The target is a HIT domain-containing protein: MLGAGVRDTDPPTLFDKIISGEIPAAIVKQDDKMMAFKDINPAGPAHVLIIPKDRNGLTRLGKASVEHKEILGHLMVTAAEISNDKSLGFGDGARIVVNDGPDGGQEVMHLHVHVIGGRAMQWPPG

The starting binder is a nanobody: QVKLQESGGGLVQPGGSLRLSCASSVPVGINYTFGWYRQAPGKQRELVAGITSNGETFYADSVKGRFTISRDDAKNTVFLQMNSLTTEDTAVYYCNALRIRGADYSLYWGQGTQVTVSS

This is the structural model for those sequences.
């Protein structure tokens, strides 16, 4: 029942169904800890989402603790790799975004990192 | 609700080609990502190809370079062109339509069409 003390018992999210293959996705990279896939409602010419396969209490970034350093670091390194991938439409930088909670505009309660690019990104962001 | 009807399946020899069609009761170029899945006897259903509402396509590794997904917005139809078929492509092929709205989603399936690759 209990995982690493921060186990999330909420119902499976949309992203859990993408991980399981119930919902199709254009996967661009994955390993045993994370999956990266194209956003089907892109905010730019290139838009990829990176998610942990196991939420481990990470319904949002605001729930992170020191125990999440390794997975969060892995997600950010993955974002860097994707932002340099010209075959995905990146290569001249990207905006990397985590929407945290209601004020951050988060809709799916499963930590996800956006990599958005393929164009000049506007400032301010929102 | 969304209604999907596949057609174009049949028997074909290895190396041959087939074109599957999925007629949709909703527009194929707005709101929905359409996909093709297949299920071979004794296996789990697996993704073959998809096309987003804005026209981006994606493919399973096993079919890249051989299969092409496309659509005709005027006819509300999605197609799967299957070339260089092998016996491993034998399966029931299903069309689906997926719409994601924030945390919610809608997913609809067709009835499937049989593709048999056999000499």
């Amino acid at each position: 029942m209990l995982g690493a003390g921060v186990r999330d018992t909420d119902p499976p999210t949309l992203f859990d169904k993408i991980i399981s293959g119930e919902i199709p996705a254009a996967i661009v990279k994955q390993d045993d800890k994370m999956m990266a896939f194209k956003d089907i409602n892109p905010a730019g010419p290139a838009h990829v989402l990176i998610i942990p396969k196991d939420r481990n209490g990470l319904t949002r970034l605001g729930k992170a603790s020191v125990e999440h350093k390794e997975i969060l670091g892995h997600l950010m390194v993955t974002a860097a790799e994707i932002s340099n991938d010209k075959s995905l439409g990146f290569g001249d930088g990207a905006r990397i975004v985590v929407n945290d909670g209601p004020d951050g505009g988060q809709e799916v309660m499963h930590l996800h990192v956006h990599v958005i690019g393929g164009r000049a990104m506007q400032w301010p962001p929102g | 609700q969304v209604k999907l009807q596949e057609s174009g399946g049949g028997l074909v020899q290895p190396g041959g080609s087939l074109r599957l069609s999925c007629a949709s009761s909703v527009p194929v170029g707005i709101n929905y990502t359409f996909g093709w899945y297949r299920q071979a006897p004794g296996k789990q259903r697996e993704l073959v190809a998809g096309i987003t509402s804005n026209g981006e396509t994606f493919y399973a590794d096993s079919v890249k370079g051989r299969f092409t997904i496309s659509r005709d917005d005027a006819k509300n139809t999605v197609f799967l062109q299957m070339n260089s078929l092998t016996t491993e492509d034998t399966a029931v092929y299903y069309c689906n339509a997926l719409r994601i709205r924030g945390a919610d989603y809608s997913l609809y399936w067709g009835q499937g069409t049989q593709v048999t690759v056999s000499s």

The site centres on a target loop, Gly21 to Ala26, together with Leu14 and Lys17 from a helix and Ile40 and Val108 from other loops. The nanobody meets it with CDR2, CDR3 and two framework residues: Tyr37 and Leu47 rest on target Pro24, and Tyr37 also hydrogen-bonds to the backbone of target Gly21. Numbering is sequential along each chain and follows no antibody scheme.

All structures and effects on binding described here are computed, not measured in a laboratory. Each trial mutates the current lead, meaning the best nanobody so far.

Trial 1 puts tyrosine in place of Phe58 in CDR2 and, in CDR3, valine in place of Ile100, leucine in place of Ala103 and glutamate in place of Tyr105. On the target, Phe58 covers Ala25 and Ala26, Ile100 meets Leu14 and Ile40, and Ala103 meets Val108. Tyr105 lies across target Leu14, Lys17 and Ile23 and hydrogen-bonds to the lysine. Judged against the starting design, the set confers greatly diminished predicted binding. The variant cannot be placed reliably, but a charge replacing a ring on mostly nonpolar surface is a plausible cause.

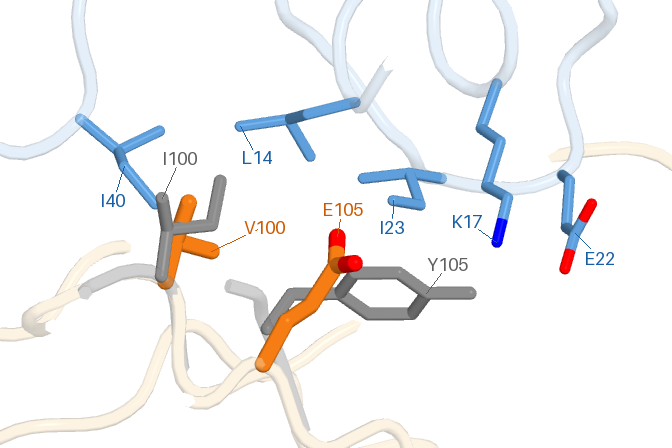
Glutamate in place of Tyr105 and valine in place of Ile100, overlaid on the earlier pose near target Leu14, Lys17, Ile23 and Ile40, with old side chains gray, new ones orange and target residues blue. In every panel, a dashed line is a polar contact in that particular model; the description keeps to bonds found in a majority of the models.

Trial 2 puts lysine in place of Thr33 in CDR1, tyrosine in place of Phe58, glycine in place of Ala103 and phenylalanine in place of Tyr105. Thr33 grazes target Ile40, and the others make the contacts just described. Modelled engagement of the target wanes sharply. No dependable pose emerges, so the cost cannot be divided among the four.

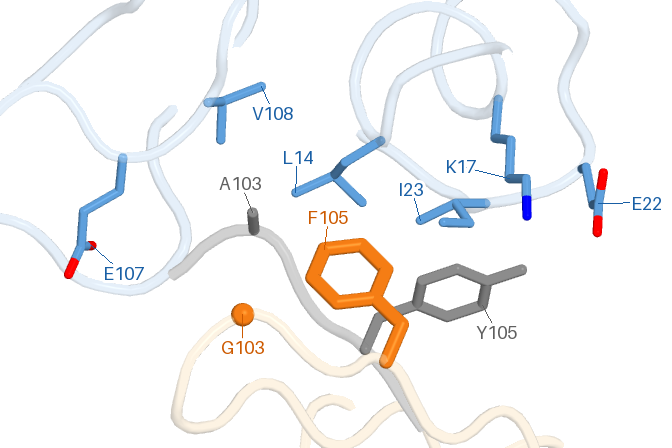
Phenylalanine in place of Tyr105 and glycine in place of Ala103, overlaid on the earlier pose near target Leu14, Lys17, Ile23 and Val108.

Trial 3 stays within CDR2, with threonine in place of Glu56, which brushes Lys38 on a target strand, and tyrosine in place of Phe58, over the two target alanines. The pair is predicted to make the nanobody bind worse. Its placement is uncertain, though losing an acid near a lysine or bringing a hydroxyl to a nonpolar patch could each hurt.

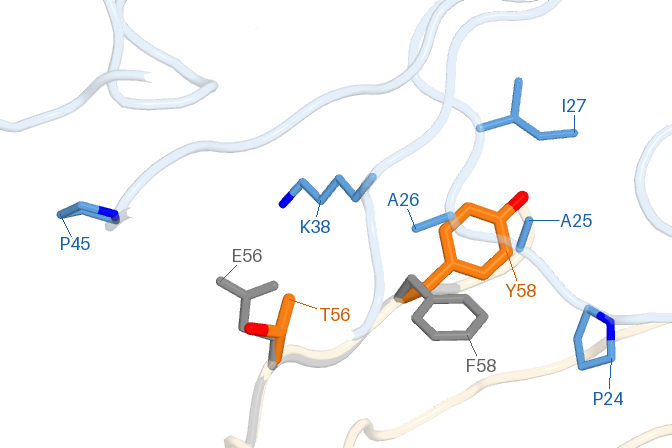
Tyrosine in place of Phe58 and threonine in place of Glu56, overlaid on the earlier pose near target Ala25, Ala26 and Lys38.

Trial 4 puts aspartate in place of Thr52, a CDR2 residue just within reach of target Ile40, and phenylalanine in place of Tyr105, against the target helix. The computed verdict is a loss, with no trustworthy pose. Phenylalanine cannot hydrogen-bond to target Lys17, but a charge beside Ile40 is an equally reasonable suspect.

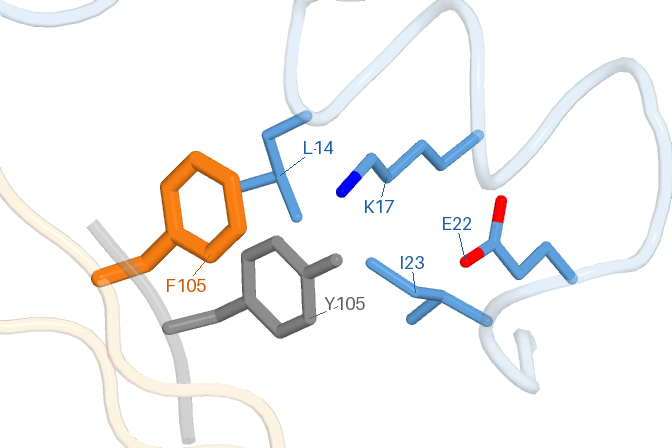
Phenylalanine in place of Tyr105, with target Leu14, Lys17, Glu22 and Ile23.

Trial 5 puts proline in place of Ser53, a CDR2 residue with no consistent target contact, and serine in place of Ala103, against target Val108. Against the current lead, the variant is expected to lose on binding. Its pose is unresolved. Proline may distort CDR2, or serine may suit the valine less well than alanine does.

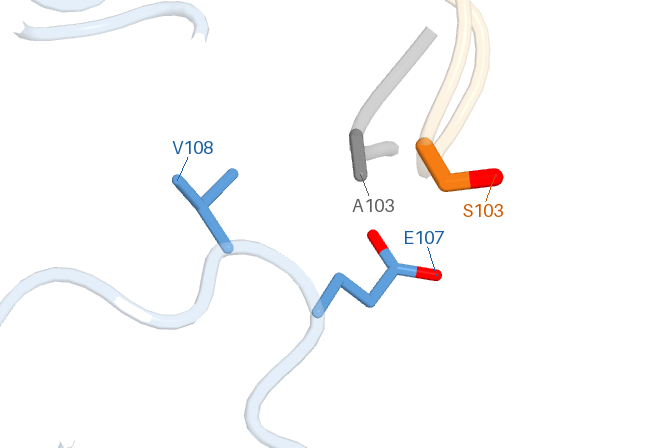
Serine in place of Ala103, overlaid on the earlier pose near target Glu107 and Val108.

Trial 6 puts alanine in place of Gly35 in CDR1 and aspartate in place of Ser106 in CDR3. Neither old residue keeps contact with the target. Judged against the current lead, the pair confers greatly improved predicted binding, and both mutations are carried forward. Ala35 now sits against target Pro24, Asp106 finds no steady partner, and binder Tyr105 loses its hydrogen bond to target Lys17. The new methyl probably fills a small gap beside the proline, although an indirect contribution from the aspartate cannot be excluded.

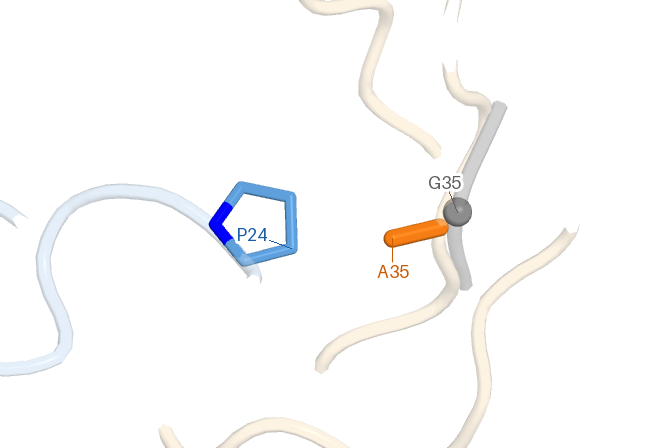
Alanine in place of Gly35, with target Pro24.

Trial 7 puts valine in place of Ala35, isoleucine in place of Phe58 and, in CDR3, isoleucine in place of Leu98 and aspartate in place of Leu107. In the current lead, the first three touch target Pro24, and both leucines touch target Ile23. Predicted engagement falls steeply. The Pro24 contacts at those positions survive, but both Ile23 contacts go. Binder Tyr37 leaves Pro24 and moves its hydrogen bond from target Gly21 to Glu22, while Tyr105 regains its bond to target Lys17. Three beta-branched side chains may shift how the loop is seated.

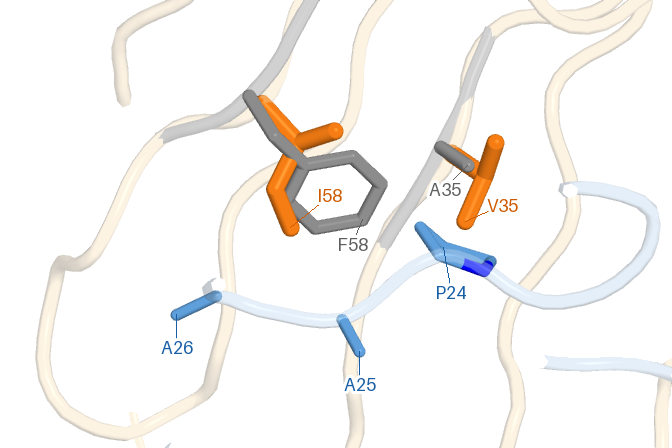
Isoleucine in place of Phe58 and valine in place of Ala35 near target Pro24, Ala25 and Ala26, with the old binder overlaid on the new pose.

Trial 8 puts arginine in place of Thr33, which skims target Pro24 and Ile40, and phenylalanine in place of Leu98, which rests on target Ile23 and Pro24. In the model, these make the nanobody bind far worse. No convincing complex results. Both replacements are larger, so crowding around the proline is a possible reason.

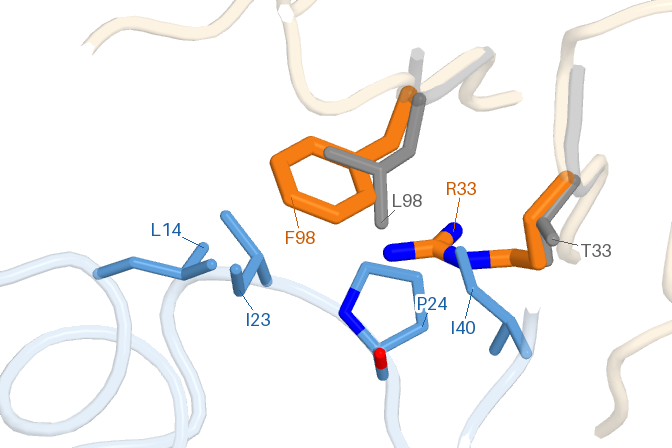
Phenylalanine in place of Leu98 and arginine in place of Thr33, overlaid on the earlier pose near target Ile23, Pro24 and Ile40.

Trial 9 puts aspartate in place of Glu56 and proline in place of Gly102 in CDR3. In the current lead, Glu56 forms a salt bridge with target Lys38, and Gly102 lightly touches target Leu14, Glu107 and Val108. The predicted verdict is a heavy loss, and the pose is too uncertain to read. The shorter acid may fall short of the lysine, or proline may forbid a backbone shape that glycine allows.

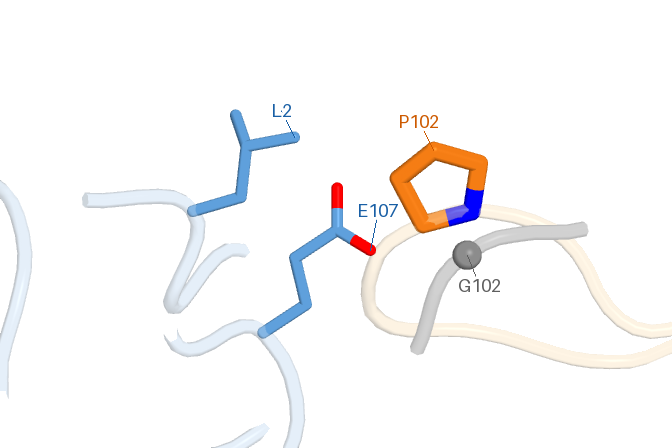
Proline in place of Gly102, with target Leu2 and Glu107.

Trial 10 puts aspartate in place of Asn31 in CDR1, glycine in place of Asn54 in CDR2, valine in place of Leu98 and asparagine in place of Leu107. Asn31 has no regular partner and Asn54 grazes target Pro42. Both leucines meet target Ile23, with Leu98 also on Pro24. Against the current lead, the variant is predicted to win on binding, and all four mutations are kept. Val98 holds only Pro24, Asn107 brushes target Glu22 and Ile23, and Asp31 and Gly54 make no lasting contact. Binder Ile100 also loses its packing against target Ile40. These thinner contacts do not explain the gain.

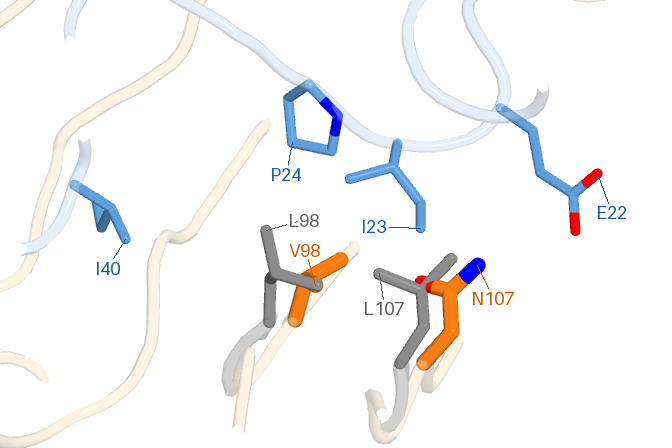
Valine in place of Leu98 and asparagine in place of Leu107, with target Glu22, Ile23, Pro24 and Ile40.

Trial 11 puts arginine in place of Phe58, which spans target Pro24 to Ala26, and aspartate in place of Tyr105, which covers target Leu14, Lys17 and Ile23. Compared with the current lead, the pair confers much weaker predicted binding. The variant finds no reliable position, probably because charged groups substitute poorly for rings on these surfaces.

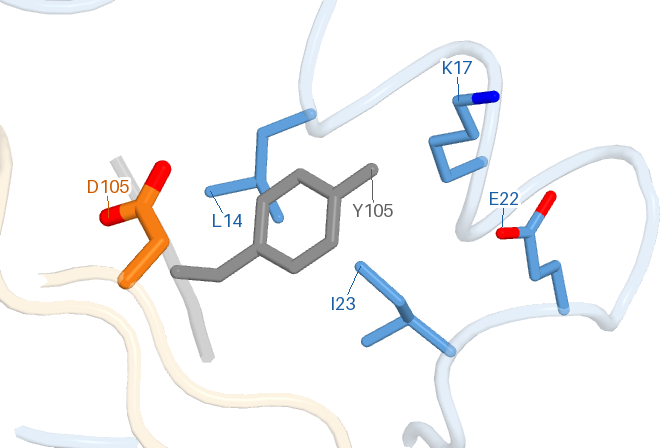
Aspartate in place of Tyr105, overlaid on the earlier pose near target Leu14, Lys17 and Ile23.

Trial 12 puts tyrosine in place of Asp31, glycine in place of both Ala35 and Ala103, and leucine in place of Asn107. Asp31 lacks a steady contact, the alanines meet target Pro24 and Val108 respectively, and Asn107 skims target Glu22 and Ile23. Modelled engagement wanes. Tyr31 gains no partner, and both glycines make only glancing contact. Binder Leu107, Thr33 and Ile100 now pack against target Ile23, Pro24 and Ile40 respectively, and binder Asn96 hydrogen-bonds to the backbone of target Glu22. The two lost methyls may matter more than these additions.

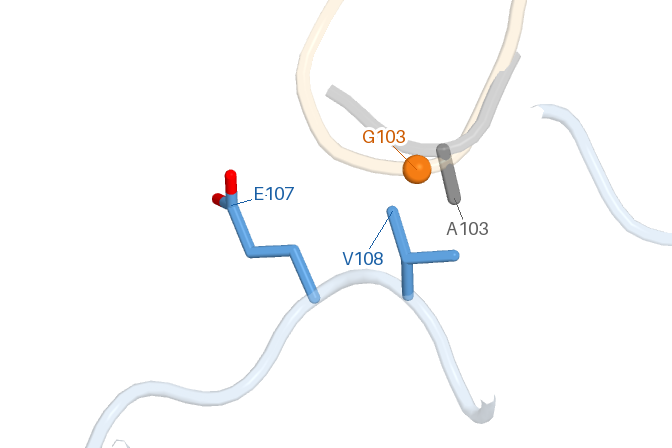
Glycine in place of Ala103, with target Glu107 and Val108.

Trial 13 puts glycine in place of Ala103, beside target Val108, and arginine in place of Tyr105, over target Leu14, Lys17 and Ile23. The mutations are expected to make the nanobody bind much worse. There is no credible pose to inspect. Since variants with either charge at position 105 fare badly, the missing ring seems a likelier cause than the sign of the charge.

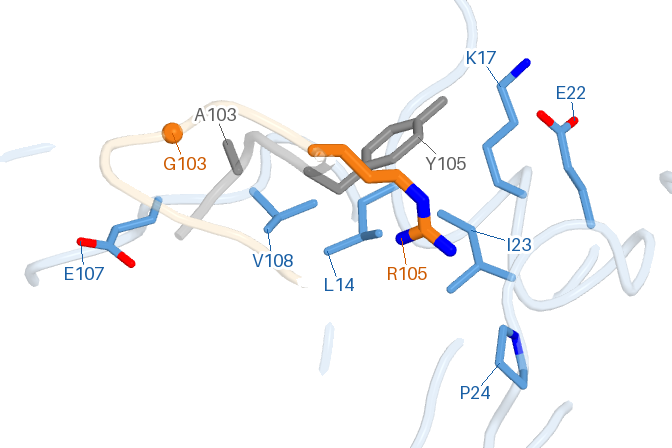
Arginine in place of Tyr105 and glycine in place of Ala103, overlaid on the earlier pose near target Leu14, Lys17, Ile23 and Val108.

Trial 14 puts tryptophan in place of Phe58, tyrosine in place of Gly102, leucine in place of Ala103 and glutamate in place of Tyr105. Phe58 lies on the central target loop, Gly102 and Ala103 by target Val108, and Tyr105 against the target helix. The computed verdict is a large loss, without a settled pose. Added bulk at three positions and the lost ring at the fourth could all contribute.

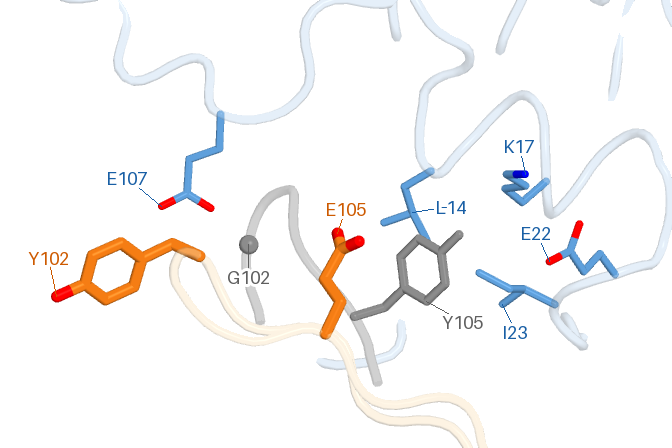
Glutamate in place of Tyr105 and tyrosine in place of Gly102, overlaid on the earlier pose near target Leu14, Lys17, Ile23 and Glu107.

Trial 15 puts leucine in place of Thr33, glutamine in place of Glu56, isoleucine in place of Val98 and phenylalanine in place of Tyr105. Thr33 grazes target Pro24 and Ile40, Glu56 pairs with target Lys38, Val98 meets Pro24, and Tyr105 covers the helix patch. Against the current lead, the variant is predicted to lose by a wide margin. Nonpolar contact grows: Leu33 presses on target Pro24 and Ile40, Ile98 adds target Ile23, and binder Ile100 regains Ile40, while Phe105 keeps the tyrosine's partners. However, the salt bridge disappears, as does the hydrogen bond from binder Tyr37 to target Gly21. The extra packing apparently cannot repay these polar losses.

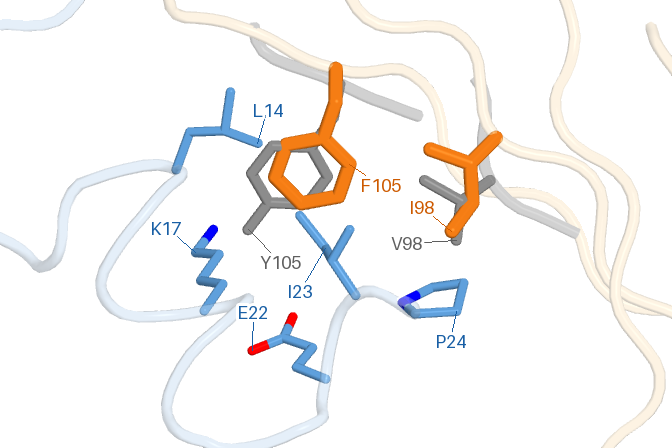
Phenylalanine in place of Tyr105 and isoleucine in place of Val98, with target Leu14, Lys17, Ile23 and Pro24.

Trial 16 puts leucine in place of Asn96 and phenylalanine in place of Val98, both in CDR3. Asn96 only brushes target Pro24, whereas Val98 rests against it. Judged against the current lead, the pair confers greatly diminished binding in the model. Both new side chains pack against Pro24 and Phe98 reaches target Ile23, but binder Glu56 stops packing against target Lys38. As in trial 8, bulk near the proline may disturb the wider fit.

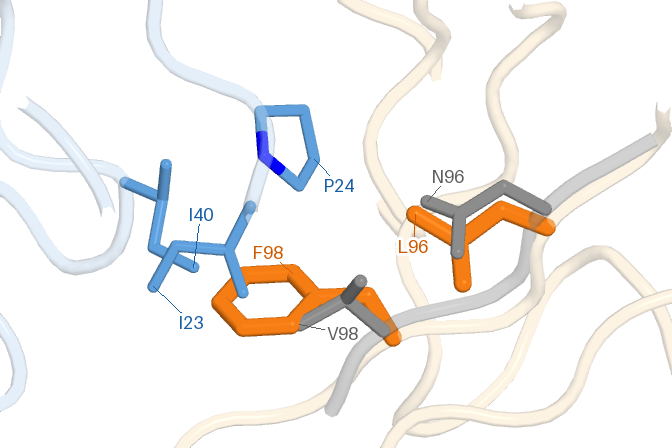
Phenylalanine in place of Val98 and leucine in place of Asn96, with target Ile23, Pro24 and Ile40.

The best design overall is the one from trial 10: QVKLQESGGGLVQPGGSLRLSCASSVPVGIDYTFAWYRQAPGKQRELVAGITSGGETFYADSVKGRFTISRDDAKNTVFLQMNSLTTEDTAVYYCNAVRIRGADYDNYWGQGTQVTVSS

It differs from the start by Asp31, Ala35, Gly54, Val98, Asp106 and Asn107. Its predicted binding is far better than that of the starting design, and its modelled interface is moderately confident.

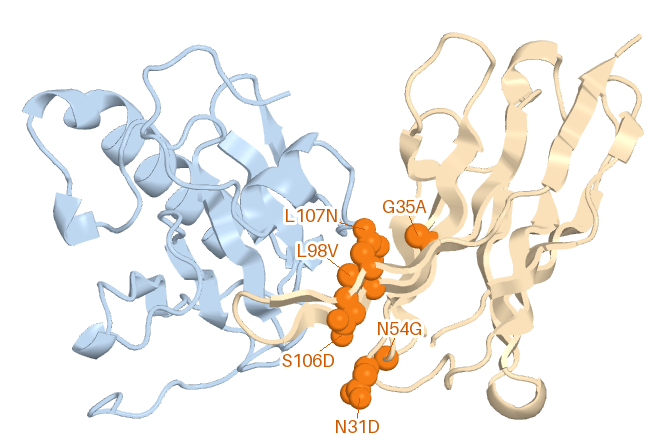
The whole final complex, with the target pale blue, the binder pale orange and the side chains that differ from the start as orange spheres.

The predictions favor a binder that fits closely around target Pro24, using Ala35, Tyr37, Leu47, Phe58 and Val98, with Tyr37 hydrogen-bonding to the backbone of target Gly21 and Glu22. They lean toward alanine over glycine or valine at binder position 35, a compact aliphatic side chain at 98 and phenylalanine at 58. Around this centre, they favor Tyr105 across target Leu14, Lys17 and Ile23, nonpolar Ile100 on target Leu14, the small methyl of Ala103 on target Val108, and Glu56 in a salt bridge with target Lys38.

They disfavor charge at binder positions 58 and 105, bulk at 33 and 98, and replacement of Glu56 or Gly102. Every trial combines mutations, so each of these preferences is an inference. Taken together, the predictions favor a snug seat for the proline with the polar contacts preserved over simply adding hydrophobic contact.